An alanine with leucines and a methionine for neighbors marked the center of a largely helical site on the target, a VapC toxin family PIN domain ribonuclease from the Telluria group. All structures and outcomes described here were predicted by computation, and none was tested experimentally.

Target sequence: MSAKCFLDTNTLVYILQGKEPLPGAKLSQAEAEANRKGEITLRLLQSSDIAIGVQVCNELCNIALRKGFNWLKTKEMLSALQLLSADILPLTLAVHKRGIFLHDKYRFHFYDALLLAAAIESGCAVFYSEDMQHGQIIENRLTIQNPFKV

Starting minibinder, 67 residues: MKLEFSDKDVDELLEIDDNEGLSYEEKMDKGLEYMKENVGVSEELKEKIKESQAYNFIVFQLVRSQR

Each mutant was compared with the parent sequence, the best design at that point. Mutated residues belong to the binder, and their contact partners to the target.

The first mutant combined N56->H, F57->Y and Q61->I in binder helix 4. N56 had hydrogen-bonded to target E76, F57 had lain among I15, L42, L45, E76, M77 and A80, and Q61 had touched L42. Against the target, this variant was predicted to perform worse than the parent sequence. It could not be placed reliably, leaving the cause unresolved.

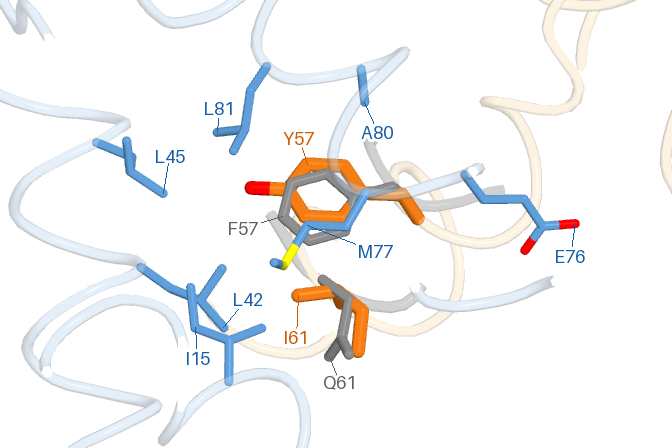
F57->Y and Q61->I near target I15, L42, M77 and A80, with old side chains gray, new ones orange and target residues blue. Here and below, any dashes link polar atoms that lie close in one sampled model; only those that persist from model to model count as bonds in the text.

S65->L replaced a helix 4 serine that touched target L42 and hydrogen-bonded to Q46. With it present, the binder's grip was expected to stay about the same, and it was not kept. Leucine lay against L42, R43 and Q46, perhaps offsetting the lost hydrogen bond and packing lost elsewhere in the helix.

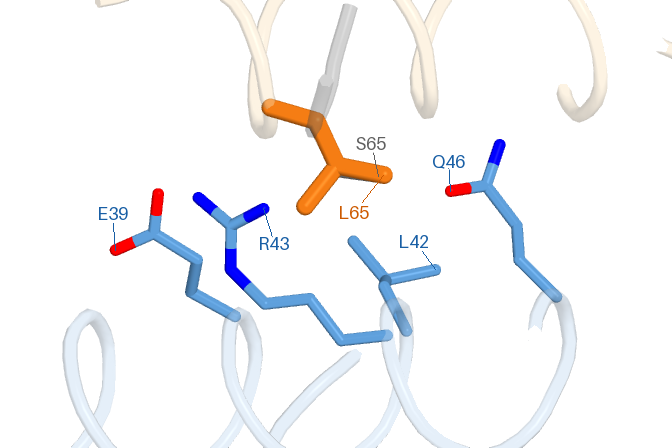
S65->L beside target E39, L42, R43 and Q46.

Q53->R altered the loop before helix 4, where glutamine grazed target L72, K75, E76 and S79. The mutation greatly weakened predicted binding. No dependable complex emerged; a long, positive side chain may have been crowded here or repelled by K75.

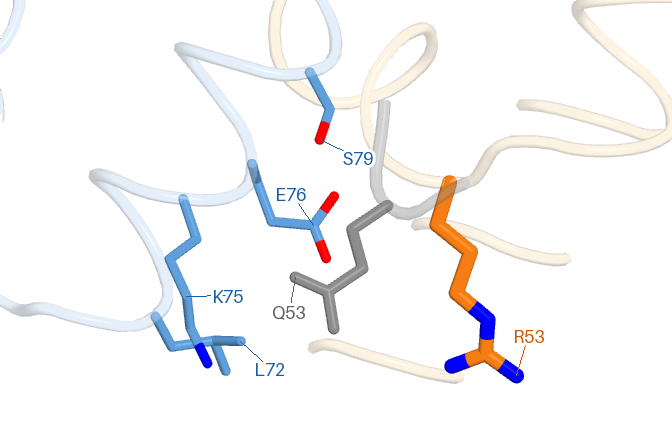
Q53->R beside target L72, K75, E76 and S79.

I49->L changed a helix 3 residue that only just reached target L83. The change seemed to help in the model and was carried forward. Leucine settled against L83, probably because its branch lies farther from the backbone, and binder M1 gained backbone hydrogen bonds to target L45 and S48.

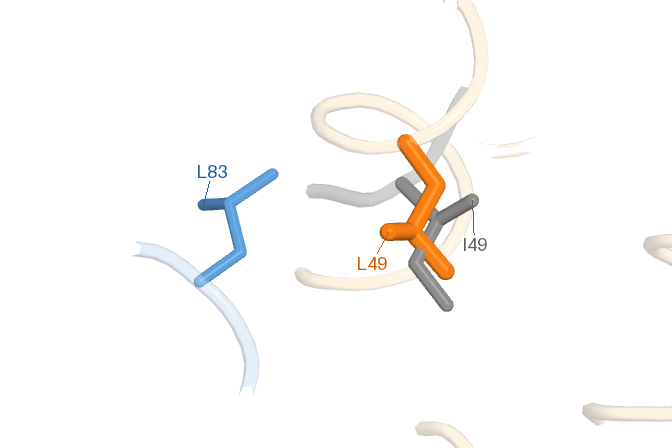
I49->L beside target L83.

L62->F enlarged a helix 4 residue that touched target L45 and Q46 and hydrogen-bonded to Q46 through its backbone. This variant was predicted to perform worse than the parent sequence. The ring also reached L42 and L84, but that hydrogen bond disappeared, as did those from binder M1 to target L45 and S48. The added bulk may have displaced the binder's N-terminus.

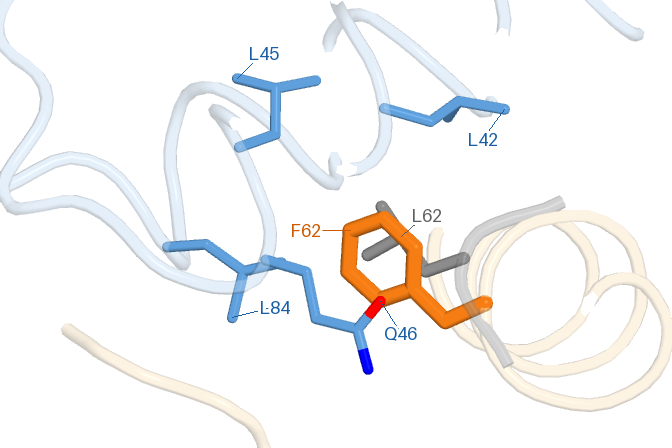
L62->F among target L42, L45, Q46 and L84.

M1->T, L3->V and S65->L came together. M1 had bonded to the backbone of target L45 and S48, both M1 and L3 had touched L84, and S65 had met L42 and Q46. With these mutations, the binder's hold was expected to tighten, and all were kept. The binder shifted: T1 made little contact, V3 retained L84, and L65 lay against E39, L42 and R43. Binder K2 now bonded to the backbone of target L45 and S48, and binder L49 reached L84. Since S65->L alone had been neutral earlier, no single mutation could be credited.

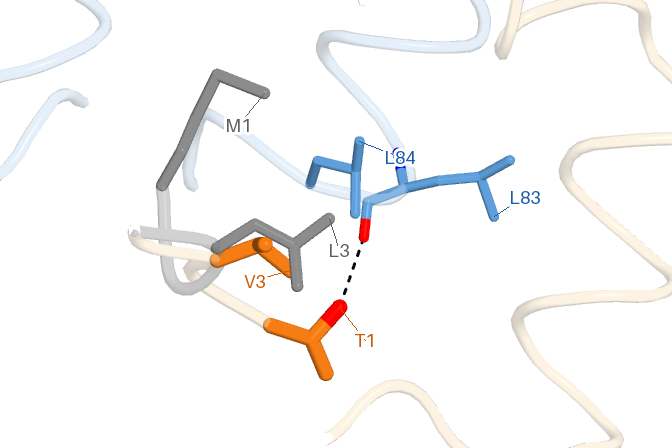
M1->T and L3->V near target L83 and L84, with the old binder laid onto the new pose.

Q53->G removed a loop side chain that now rested on target E76. It strengthened predicted binding and entered the parent sequence. Glycine scarcely met E76, and binder F57 also lost that contact, so contacts did not explain the gain. A smaller, more flexible residue may have eased the turn into helix 4.

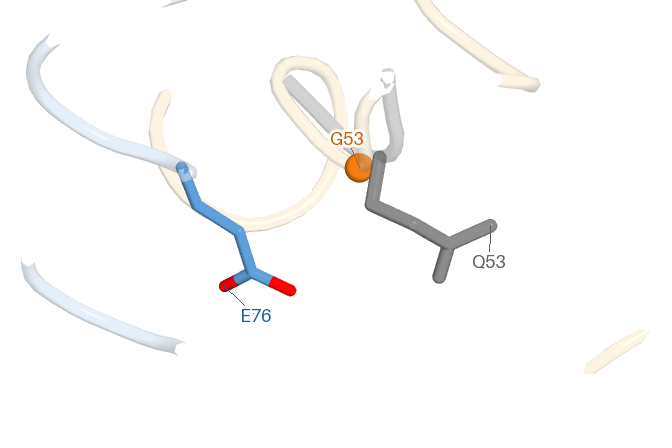
Q53->G beside target E76.

K2->R, I58->T and L65->W altered, respectively, the hydrogen-bond partner of target L45 and S48, a contact with L84, and the leucine on E39, L42 and R43. The changes seemed to hurt modelled binding badly. Arginine added a bond to the Q46 backbone, but threonine only brushed L84 and tryptophan rested on Q46 instead. Lost nonpolar packing probably outweighed the new bonding.

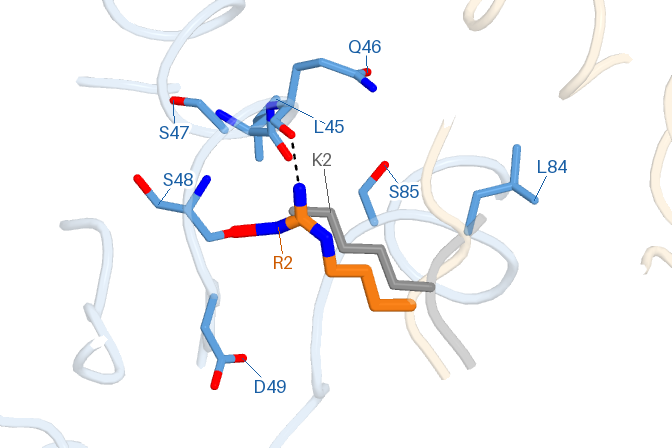
K2->R near target L45, Q46 and S48.

F57->L removed the aromatic ring lodged among target I15, L42, M77 and A80. It sharply weakened predicted binding. No trustworthy arrangement was found, suggesting that leucine, although hydrophobic, lacked the size or flat shape this pocket required.

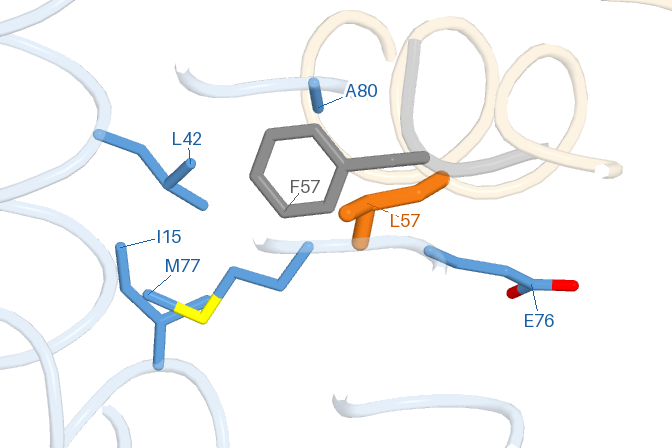
F57->L among target I15, L42, M77 and A80.

T1->V, N56->Q and F57->H changed the threonine skimming target L83 and L84, the asparagine bonded to E76, and the ring in the pocket. The combination seemed to hurt in the model. Valine made backbone bonds to target S48 and S85, but glutamine lost the E76 hydrogen bond and histidine missed I15 and L42. A polar ring plausibly suited the hydrophobic pocket poorly, though its effect was not isolated.

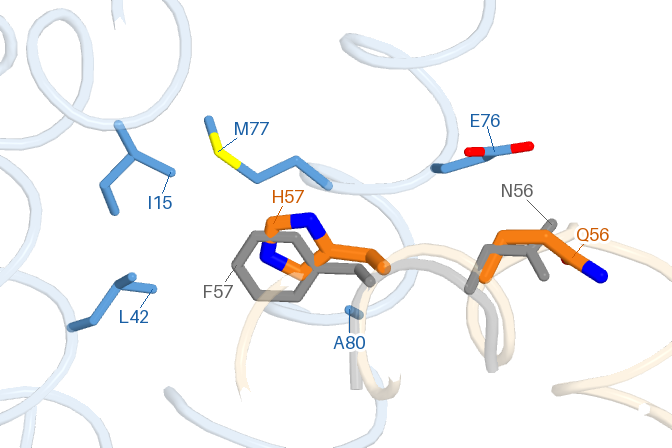
F57->H and N56->Q near target I15, L42, E76, M77 and A80.

A54->V enlarged a helix 4 alanine seated against target S79 and A80. It severely weakened computed binding. The binder had no reliable placement, possibly because a branched side chain fitted poorly where the helices approached closely.

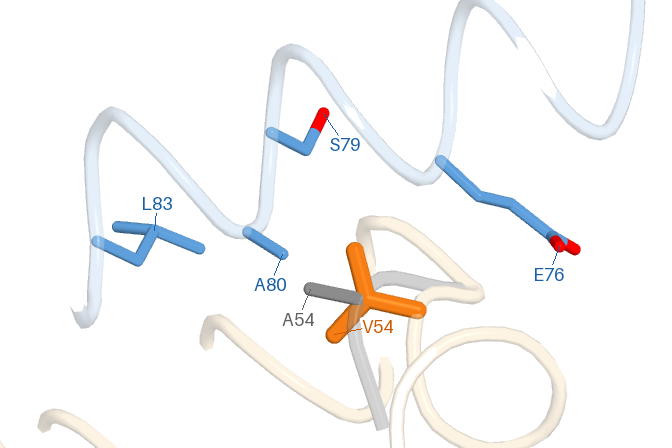
A54->V near target E76, S79, A80 and L83.

A54->V was then combined with I58->L and R67->N; I58 had touched target L84, and the terminal R67 had formed a salt bridge with E39. The changes seemed to hurt predicted binding greatly. Valine still met S79 and A80, but L58 and N67 made no lasting contact, and binder F57 lost target L42. Valine alone had been damaging, so the others' share was unclear.

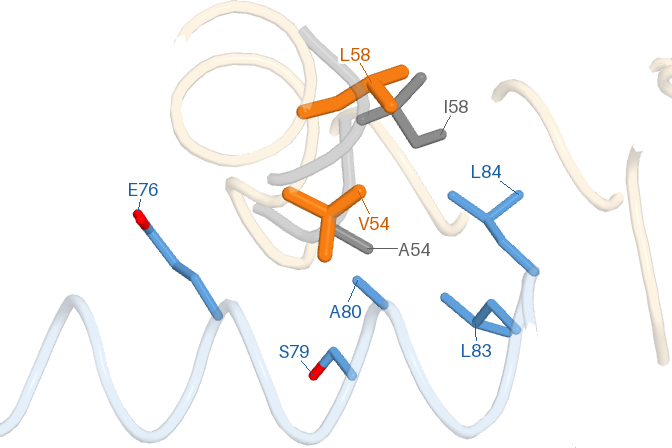
A54->V and I58->L near target S79, A80, L83 and L84.

T1->I, F60->L and L65->P replaced the lightly engaged first residue, a helix 4 ring on target I15, L42 and K73, and the leucine on E39, L42 and R43. This variant was predicted to perform far worse than the parent sequence. The binder shifted, and I1 bonded to the backbone of target L45 and S48, while L60 and P65 disengaged. Proline, lacking a backbone NH, may have disrupted the helix.

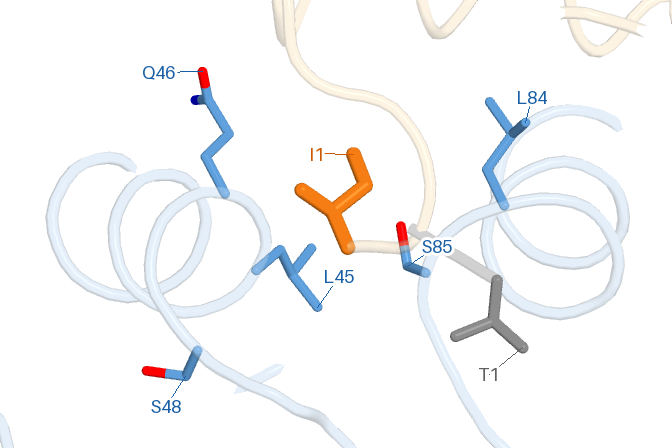
T1->I near target L45, S48 and L84, with the old binder laid onto the new pose.

L49->Q, F57->Y and F60->Y changed the leucine on target L83 and L84 and both rings adjoining I15 and L42. With these present, the binder's hold was expected to loosen markedly. No credible complex resulted, perhaps reflecting the cost of burying an amide and hydroxyls against nonpolar surfaces.

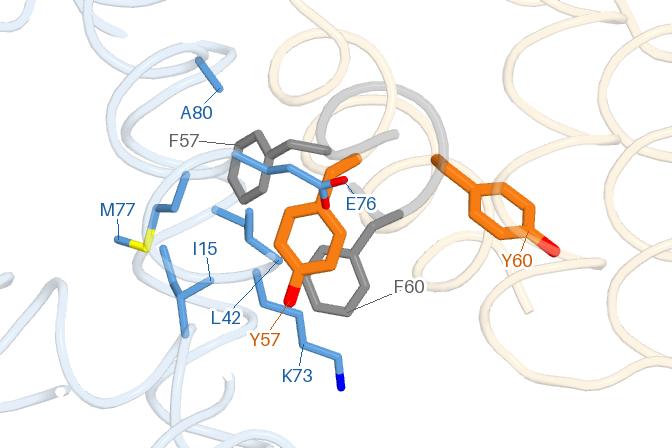
F57->Y and F60->Y near target I15, L42, K73 and M77.

T1->R replaced the threonine that skimmed target L83 and L84. It left predicted binding essentially unchanged and was not adopted. Arginine formed salt bridges with target D49 and D87, which may have been worth little at a mobile, water-exposed chain end.

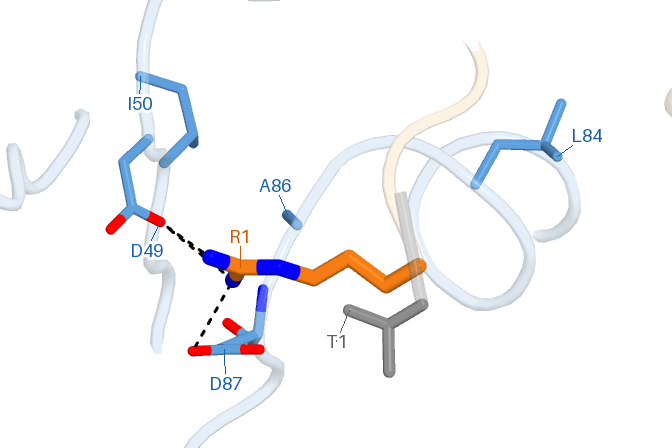
T1->R near target D49, L84 and D87.

K2->Y, S52->N and R67->L altered the lysine bonded to target L45 and S48, a helix 3 serine grazing E76, S79 and L83, and the arginine paired with E39. The changes seemed to hurt considerably in the model. The complex was too uncertain to interpret, although losing both positively charged partners was a plausible cause.

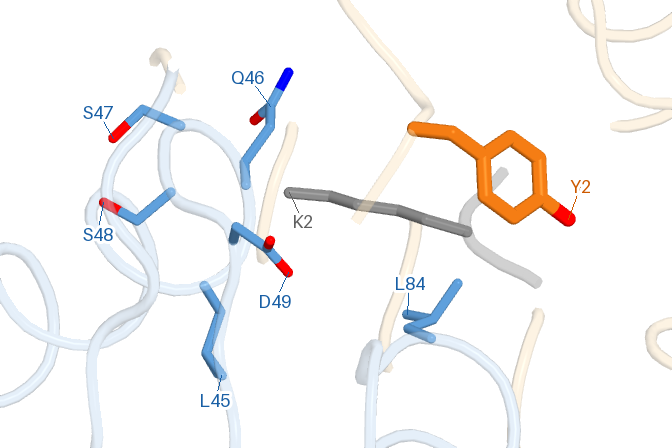
K2->Y near target L45, S48 and D49.

A54->V, L62->F and L65->F enlarged the alanine on target S79 and A80, a leucine now only brushing Q46, and the leucine on E39, L42 and R43. This variant was predicted to perform far worse than the parent sequence. It lacked a well-defined placement, and crowding seemed possible, since A54->V and L62->F had each been unfavorable alone.

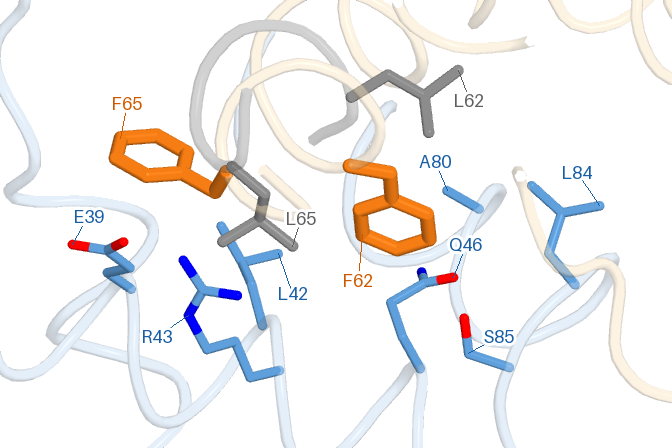
L65->F and L62->F near target E39, L42, R43, Q46 and L84.

F60->L alone removed the ring touching target I15, L42 and K73. With it present, the binder's grip was expected to stay about the same, and the parent sequence was retained. Leucine barely reached L42, while binder L65 gained target Q46, suggesting that this ring mattered less than F57.

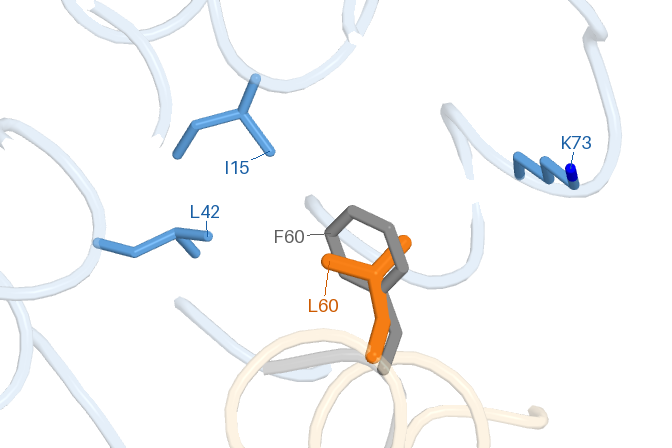
F60->L beside target I15, L42 and K73.

The best design carried M1->T, L3->V, I49->L, Q53->G and S65->L. It was predicted to bind far better than the starting design, with a confidently modelled interface.

Final sequence: TKVEFSDKDVDELLEIDDNEGLSYEEKMDKGLEYMKENVGVSEELKEKLKESGAYNFIVFQLVRLQR

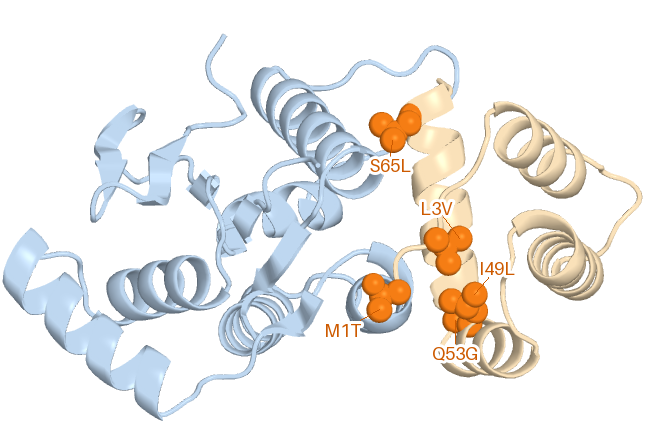
The final complex, with the target pale blue, the binder pale orange and side chains differing from the start as orange spheres.

Overall, the predictions favored a hydrophobic face on binder helix 4, with phenylalanine at 57 filling the pocket of target I15, L42, M77 and A80, and a small alanine at 54 against S79 and A80. They also favored glycine at binder position 53 and leucine at 49, which joined V3 and I58 in covering the target's L83 and L84 patch.

Support for the rim came from combined mutations and was less certain. The preferred design had binder K2 bonded to the backbone of target L45 and S48, N56 bonded to E76, L65 lying on E39, L42 and R43, and R67 paired with E39. Binder position 1 tolerated arginine, and 60 tolerated leucine. The predictions disfavored added bulk at 53, 54 and 62, leucine at 57, and combinations that placed polar groups in the hydrophobic face or proline in helix 4.